# Design review: a minibinder against a bacterial DNA (cytosine-5-)-methyltransferase

The target was a bacterial protein annotated as a DNA (cytosine-5-)-methyltransferase, and the sequence used may represent a single domain of it. The binder was a helical miniprotein of 92 residues.

Target sequence: MKDKARDLRRNQTDAEELVWYHLRGRRLAGFKFRRQYPIGPFIVDFVCHEGRLIVELDGGQHSSQVEEDSTRTKYLESRGYRVVRFWNHQVLGELDLVLAVIHEILTSELPSP

Starting binder sequence: MSLPEQIEELVRQIRELSERFLEVARASGKKEVLGAAERERALVRELVRRVEEAVRKGLSLEAIVDILRHNLAGMRILFLAFKAVAERRARQ

Folding the sequences together gives this model.
Amino acid sequence: MKDKARDLRRNQTDAEELVWYHLRGRRLAGFKFRRQYPIGPFIVDFVCHEGRLIVELDGGQHSSQVEEDSTRTKYLESRGYRVVRFWNHQVLGELDLVLAVIHEILTSELPSP
Amino acid sequence: MSLPEQIEELVRQIRELSERFLEVARASGKKEVLGAAERERALVRELVRRVEEAVRKGLSLEAIVDILRHNLAGMRILFLAFKAVAERRARQ
């Protein structure tokens, strides 16, 4: 019988690597993403500084700084970032849609609001 | 509005937005778009369960309101992008 916790950690790592493969090297319409990037006291899964966008995957294994979700998100938004989240199973099952949504967010809001 | 009333209103808005994801997805006629909307609804159900647990554990109602406000703001961004993508795919 599979260990549920081990499966969840493997799915998180797979999802993170899959998204990074498609974001790295300016692969998503030329936008520069960084992975596992520190912003203040928090490390975010992916950030595009130009687009002011942070992308988080649910259950990131690197995230041991467990604080109230409101404190983390409030801080990141106070620094001018929009924060969006995807479930690991969305990434693993609907990757093309996830990337299209990220692209839409970046292109529809490039000018200041 | 009291903090419990704010929580109820935010949950209502989050649930309503979740239903708008499904409406858009159904109109697209695309299985992958519908699958994503159904997973968003599952996220909402889990968020509501966590809110109920946080209240039961005696967490700050103000912190719960903040969590819900930030989730709603993120969901609004996702919805606008999701809608645009879904409408484009419906034409393909």
């Amino acid at each position: 019988m599979k260990d549920k916790a081990r499966d969840l950690r493997r799915n998180q790592t797979d999802a993170e690597e899959l998204v990074w493969y498609h974001l790295r090297g300016r692969r998503l319409a030329g936008f520069k993403f960084r992975r596992q990037y520190p912003i203040g006291p928090f490390i975010v899964d992916f950030v595009c500084h130009e687009g002011r966008l942070i992308v988080e995957l649910d259950g990131g294994q690197h995230s041991s700084q467990v604080e109230e979700d409101s404190t983390r998100t409030k801080y990141l938004e106070s620094r001018g970032y929009r924060v969006v989240r995807f479930w690991n199973h969305q990434v693993l099952g609907e990757l093309d849609l996830v990337l299209a949504v990220i692209h839409e967010i970046l292109t529809s809001e490039l000018p200041s609001p | 509005m009291s903090l419990p009333e704010q929580i109820e209103e935010l949950v209502r808005q989050i649930r309503e937005l979740s239903e708008r994801f499904l409406e858009v997805a159904r109109a697209s006629g695309k299985k992958e778009v519908l699958g994503a909307a159904e997973r968003e609804r599952a996220l909402v159900r889990e968020l509501v369960r966590r809110v109920e647990e946080a209240v039961r554990k005696g967490l700050s109602l103000e912190a719960i309101v903040d969590i819900l406000r930030h989730n709603l703001a993120g969901m609004r961004i996702l919805f606008l992008a999701f809608k645009a993508v879904a409408e484009r795919r419906a034409r393909q």

The site centred on a target strand running from Arg82 to Trp87. On one side lay a largely polar helix spanning Val66 to Glu77. On the other lay His89, Gln90 and the loop residue Glu94, followed by a helix presenting Leu97, Val98, Val101 and Ile105 alongside the acidic Asp96 and Glu104. The binder met this surface with its second and third helices.

Every structure and every effect on binding described here came from computational prediction, and none was measured. Each variant was built on the working design, meaning the best design up to that point, and was compared with it.

## Helix 3 over the central strand and neighbouring helix

The Leu78→Ile variant had far higher predicted affinity than the starting design. This helix 3 position of the binder rested on target Val84 and Phe86 with either side chain. Isoleucine is as large and as hydrophobic as leucine but branches closer to the backbone, so it may have seated the helix better against the strand. New contacts elsewhere fitted that reading: binder Ala36 reached target Glu94, binder Ala63 reached target Glu67, and binder Glu40 formed a hydrogen bond to target Gln90, although binder His70 left target Lys74. Ile78 was carried forward.

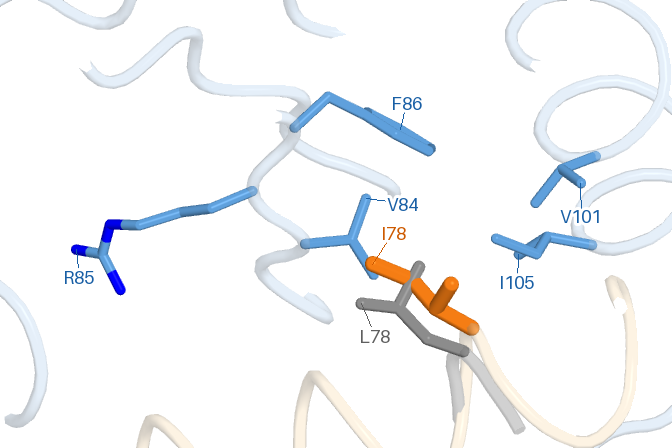
Leu78→Ile beside target Val84, Phe86, Val101 and Ile105, with the old side chain in gray, the new one in orange and target residues in blue. In every panel, a dashed line is a polar contact in that particular model; the text goes by what most predictions agree on, which may be fewer bonds.

Binding after Arg88→Met was predicted to be weaker. Near the end of binder helix 3, the arginine had formed a salt bridge with target Glu104, whereas methionine only grazed that residue. The hydrogen bond from binder Glu40 to target Gln90 also disappeared. Methionine is long and flexible but uncharged, so the missing charge pair was a likely cause. Arg88 stayed.

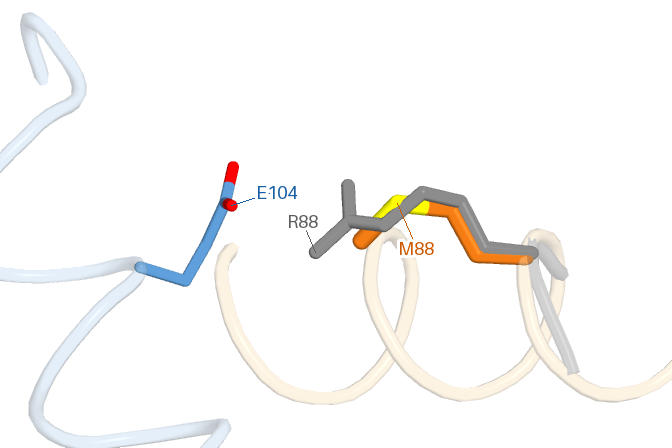
Arg88→Met opposite target Glu104.

The computed call for Ala73→Met together with Ile77→Trp was a large loss of binding. On binder helix 3, Ala73 had lacked a steady partner, while Ile77 had lain against target Arg82, Val84 and Ile105. Tryptophan kept Arg82 but exchanged the two hydrophobic partners for Ser112 and Pro113 at the end of the target chain, and the methionine also met Pro113. The indole may have been too bulky for the space beside the strand, though neither substitution was tested alone. Both were dropped.

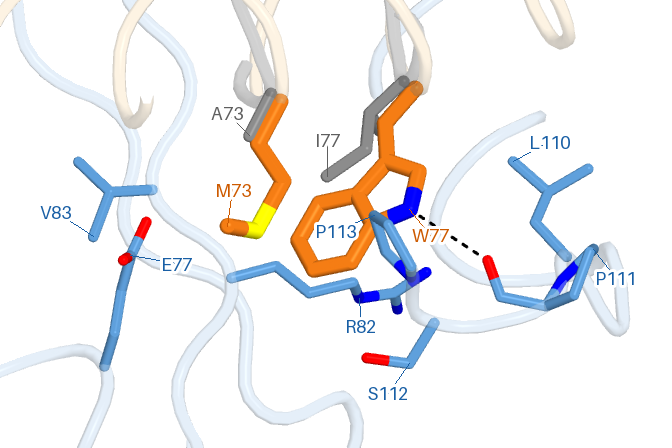
Ala73→Met and Ile77→Trp with target Glu77, Arg82, Ser112 and Pro113.

## The two ends of helix 3

All told, the variant combining Ile67→Asn and Arg89→Tyr was expected to bind the target no differently. Binder Ile67 had touched target Val66, Asp69 and Ser70, and the more polar asparagine retained only Val66. At the far end of the helix, tyrosine preserved the arginine's contact with target Leu97 but gave up its salt bridge to Asp96. Contacts gained between binder Glu46 and target Trp87, and between binder His70 and target Lys74, may have offset these losses. The working design was unchanged.

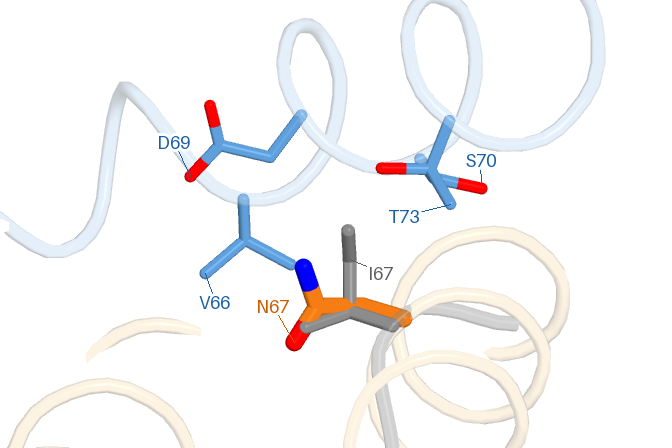
Ile67→Asn beside target Val66, Asp69, Ser70 and Thr73.

The Ala63→Leu variant had lower modelled affinity than the working design. Both side chains, early in binder helix 3, lay against target Glu67. Binder Ile67 lost touch with target Asp69, while binder His70 picked up target Lys74. Leucine found no additional partner, and its extra hydrophobic bulk may have been poorly suited to an acidic neighbour. Ala63 was retained.

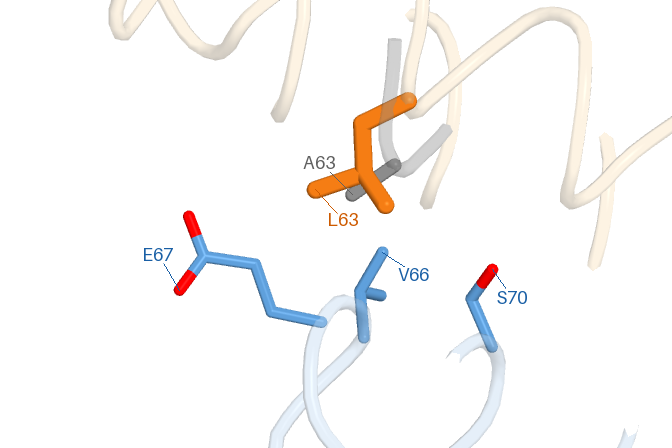
Ala63→Leu near target Val66, Glu67 and Ser70.

## The target surface from Phe86 to Glu104

Predicted binding after Glu32→Phe was weaker. The glutamate on binder helix 2 had only brushed target Glu94 and Leu97. Phenylalanine settled against both, but binder Arg39 lost its contact with target Gln90. Closer packing and the removal of an acid near Glu94 might have been expected to help, so the local contacts did not explain the result. The substitution was not kept.

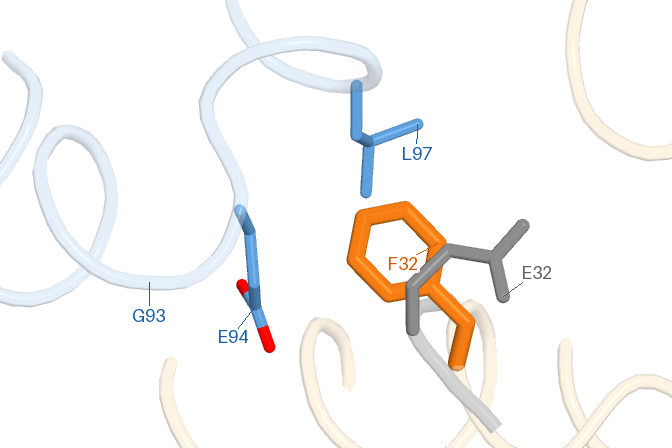
Glu32→Phe with target Gly93, Glu94 and Leu97.

For Ala36→Phe, the prediction was a large gain in binding. One turn further along binder helix 2, alanine had touched only target Glu94. Phenylalanine reached target Phe86, Gln90, Leu97 and Val98 and added a backbone hydrogen bond to Gln90, while binder Val85 gained contact with target Leu97. The ring appeared to fill a hydrophobic recess that a methyl group could not reach. Phe36 joined Ile78 in the working design.

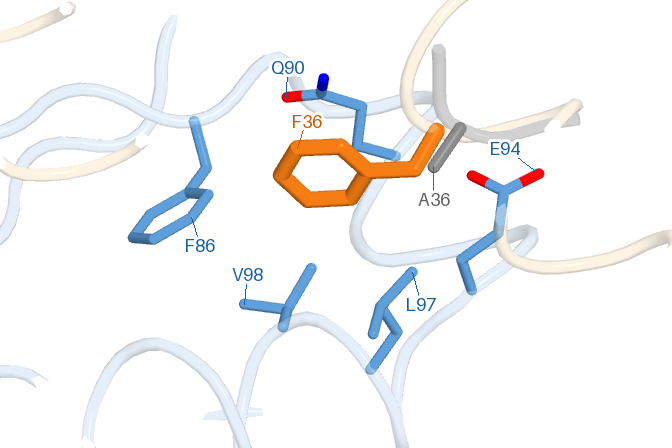
Ala36→Phe among target Phe86, Gln90, Glu94, Leu97 and Val98.

Overall, the Ala84→Pro variant was computed to bind about as well as the working design. Proline kept the alanine's contact from binder helix 3 to target Glu104. Binder Val85 and Arg89 both came away from target Leu97, and binder Leu59 met target Val66. Proline usually strains a helix, and a local shift could account for the changes at Leu97, but no clear penalty followed. Ala84 remained.

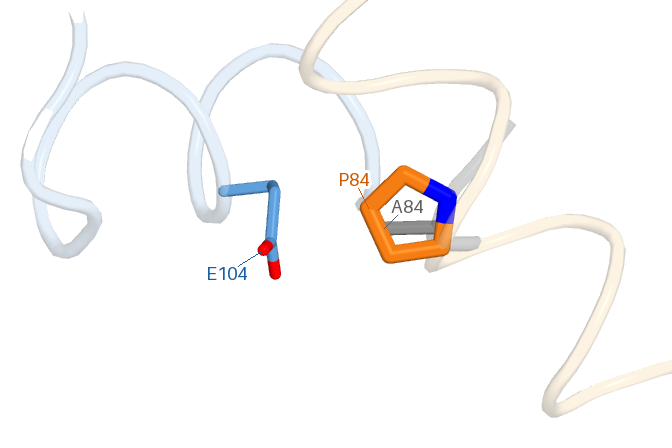
Ala84→Pro next to target Glu104.

The Phe36→Glu variant had far lower predicted affinity. Where the ring on binder helix 2 had engaged target Phe86, Gln90, Leu97 and Val98, the glutamate variant could not be placed reliably on the target, so its contacts were unknown. A carboxylate would plausibly be costly to bury in this hydrophobic recess, particularly with target Glu94 nearby. Phe36 was kept.

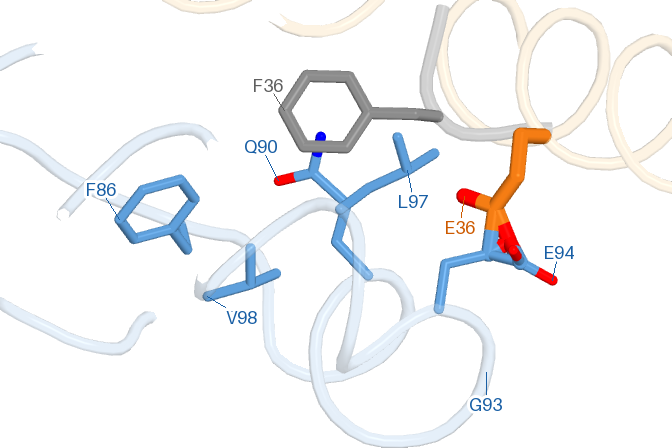
Phe36→Glu with target Phe86, Gln90, Glu94, Leu97 and Val98.

## Around target His89 and Val66

Binding after the paired substitutions Leu43→Gly and Ile67→Phe was predicted to be stronger. On binder helix 2, Leu43 had leaned on target Trp87, whereas glycine scarcely reached Trp87 or His89. On helix 3, position 67 kept target Val66 and traded Ser70 for Asp69.

The wider interface also shifted. Binder Phe36, Arg39 and His70 gained contact with target Glu94, Gly93 and Lys74, respectively, and binder Glu32 no longer sat close to the like charge of target Asp96. Packing was lost between binder Val33 and target Leu97, and between binder His70 and target Glu77. The benefit could have come from the ring covering Val66, from extra room near Trp87, or from the resettling as a whole. Neither substitution was isolated, and both were carried forward.

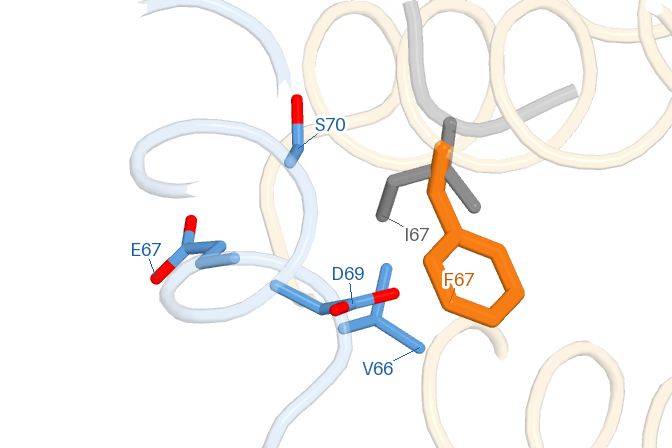
Ile67→Phe beside target Val66, Glu67, Asp69 and Ser70.

The computed call for Arg39→Gln was essentially no change in binding. From binder helix 2, arginine had contacted target His89, Gln90 and Gly93, with a hydrogen bond to the His89 backbone and a salt bridge to Glu94. Glutamine still lay against His89 and Gln90 and had a backbone hydrogen bond with His89, but lost Gly93 and the salt bridge. A long polar side chain therefore seemed sufficient here, even without a charge. The working design kept Arg39.

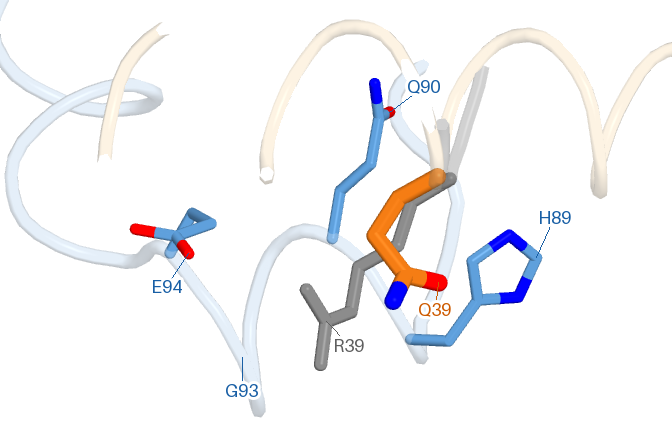
Arg39→Gln with target His89, Gln90, Gly93 and Glu94.

On balance, the Ala42→Met variant was modelled to bind the target no differently. Alanine on binder helix 2 had been almost out of reach of target His89, and the longer methionine made full contact. That contact may have been too exposed to contribute much, and the substitution was not adopted.

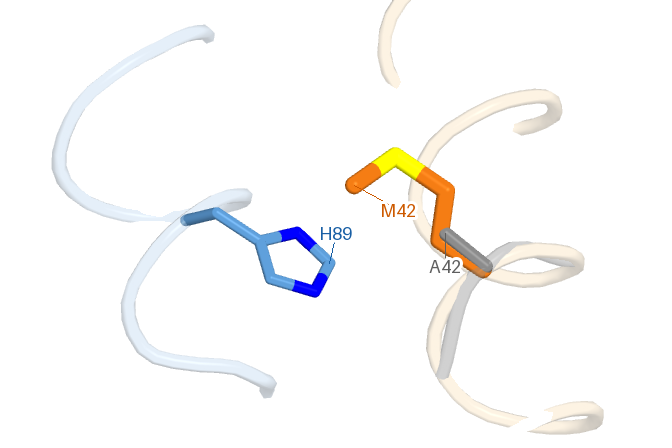
Ala42→Met facing target His89.

The Gly35→Lys variant had predicted affinity similar to that of the working design. Glycine on binder helix 2 had hardly met target Glu94. Lysine lay against it but formed no salt bridge, which may be why the complementary charge brought no clear benefit. Binder His70 regained packing with target Glu77, while binder Arg39 lost target Gly93. Gly35 stayed.

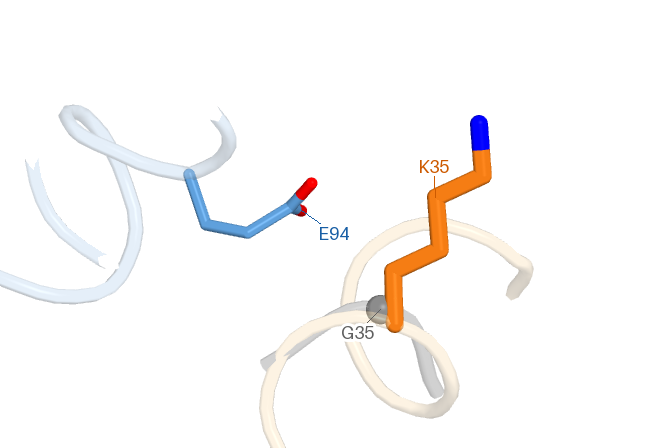
Gly35→Lys beside target Glu94.

## The perimeter of the site

Binding after Leu59→His with Arg89→Lys was expected to be about the same. In the binder loop before helix 3, histidine kept the leucine's contact with target Glu67 and added Ser64. At the other end of that helix, lysine stayed on target Leu97 but, despite its positive charge, did not reproduce the arginine's salt bridge to Asp96. The effects were either small or cancelled out, and neither substitution was taken forward.

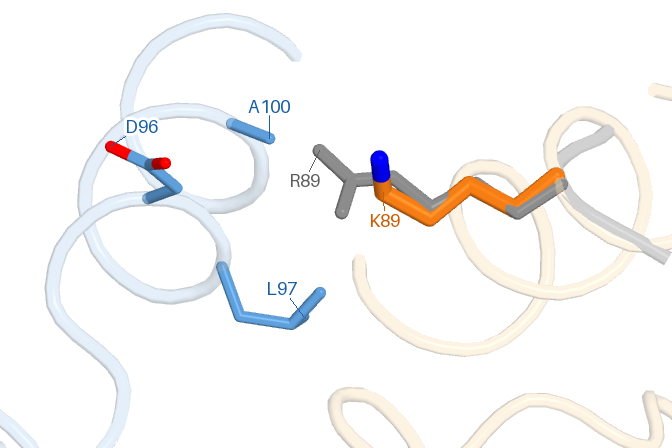
Arg89→Lys near target Asp96, Leu97 and Ala100.

For Ile64→Thr with Asp66→Asn, the prediction was no appreciable change in binding. Position 64 of binder helix 3 only skimmed target Val66 with either residue. Binder Asp66 had formed a salt bridge with target Lys74, whereas the neutral asparagine merely grazed Ser70, a target residue that binder His70 now also contacted. That salt bridge appeared dispensable, at least in this pairing. The working design was left as it was.

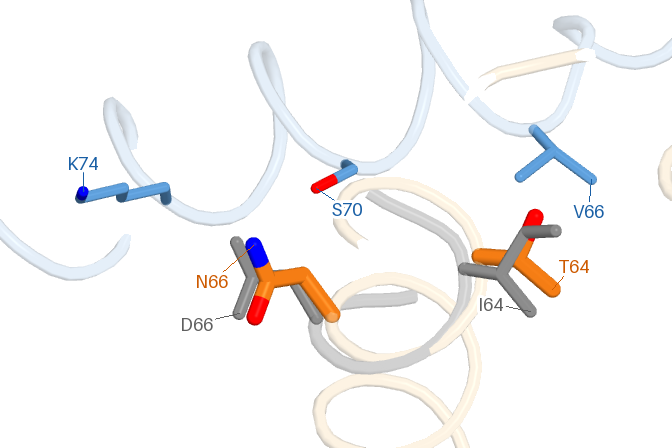
Ile64→Thr and Asp66→Asn with target Val66, Ser70 and Lys74.

All told, the Ala42→Ser variant was predicted to bind much like the working design. The alanine's faint contact from binder helix 2 to target His89 gave way to no stable contact at all. Together with the methionine result, this suggested that position 42 contributed little, whether its side chain was small, polar or hydrophobic. Ala42 was retained.

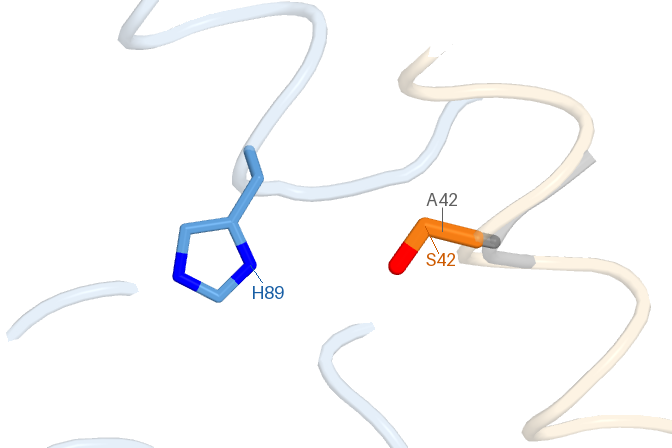
Ala42→Ser facing target His89.

The modelled interaction of the variant carrying Val33→Ile and His70→Asn kept roughly the strength of the working design. On binder helix 2, the larger isoleucine closed a marginal gap to target Leu97. On helix 3, asparagine held on to target Thr73 but lost the histidine's contact with Lys74 and its hydrogen bond to Glu77. A hydrophobic gain may have balanced a polar loss, or neither may have mattered much. Both substitutions were set aside.

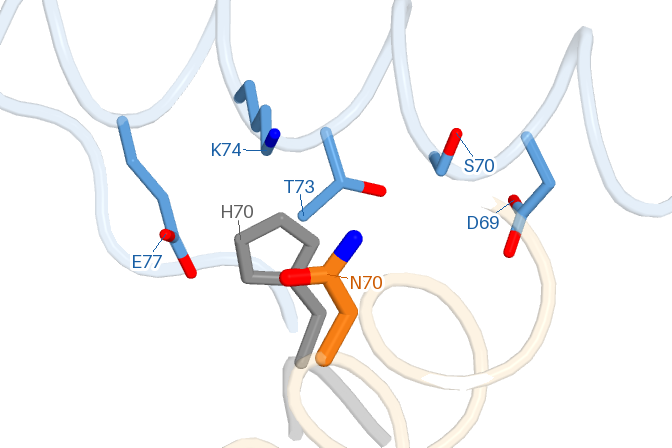
His70→Asn with target Ser70, Thr73, Lys74 and Glu77.

The variant with Arg89→Tyr alone had similar predicted affinity to the working design. At the end of binder helix 3, tyrosine again kept target Leu97 and lost the salt bridge to Asp96. Binder Val85 gained target Val101, and binder Arg39 lost target Gly93. Arginine, lysine and tyrosine all offered a nonpolar surface to Leu97, and the pairing with Asp96 seemed to add little. Arg89 remained.

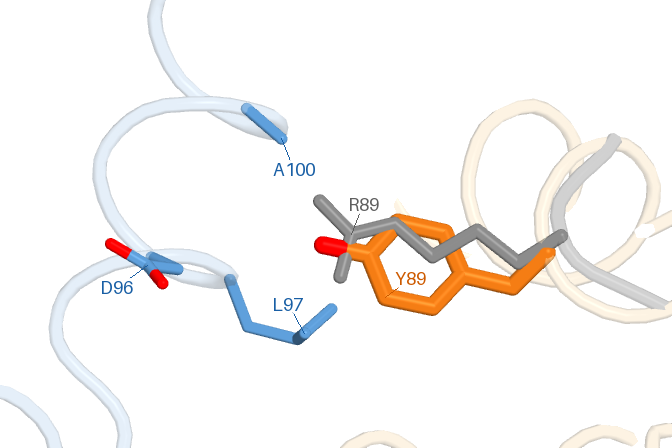
Arg89→Tyr near target Asp96, Leu97 and Ala100.

## The interface as a whole

The best design carried Ala36→Phe, Leu43→Gly, Ile67→Phe and Leu78→Ile. It was predicted to bind far more strongly than the starting design, and its interface was modelled with confidence.

Final binder sequence: MSLPEQIEELVRQIRELSERFLEVARASGKKEVLGFAERERAGVRELVRRVEEAVRKGLSLEAIVDFLRHNLAGMRIIFLAFKAVAERRARQ

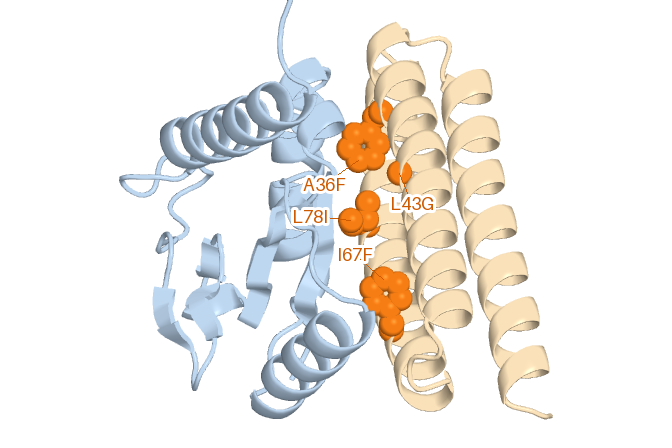
The final complex, with the target in pale blue, the binder in pale orange and the side chains that differ from the start as orange spheres.

The predictions favored well-fitted hydrophobic side chains at the centre of the site. Binder position 36 did best with phenylalanine in the recess formed by target Phe86, Leu97 and Val98, and position 78 with isoleucine on target Val84 and Phe86. They also favored arginine at binder position 88, opposite target Glu104, and the small alanine at position 63. Binder Gly43 and Phe67 were supported only as a pair. Positions 35, 39, 42, 84 and 89 of the binder tolerated the substitutions tried, and its salt bridges to target Glu94, Asp96 and probably Lys74 appeared optional.

The predictions argued against an acid at binder position 36, the loss of charge at 88, larger hydrophobic residues at 32 or 63, and enlarging 73 and 77 together. On this target they favored filling the central hydrophobic surface closely and keeping the charge pair with Glu104 over simply adding contacts at the rim.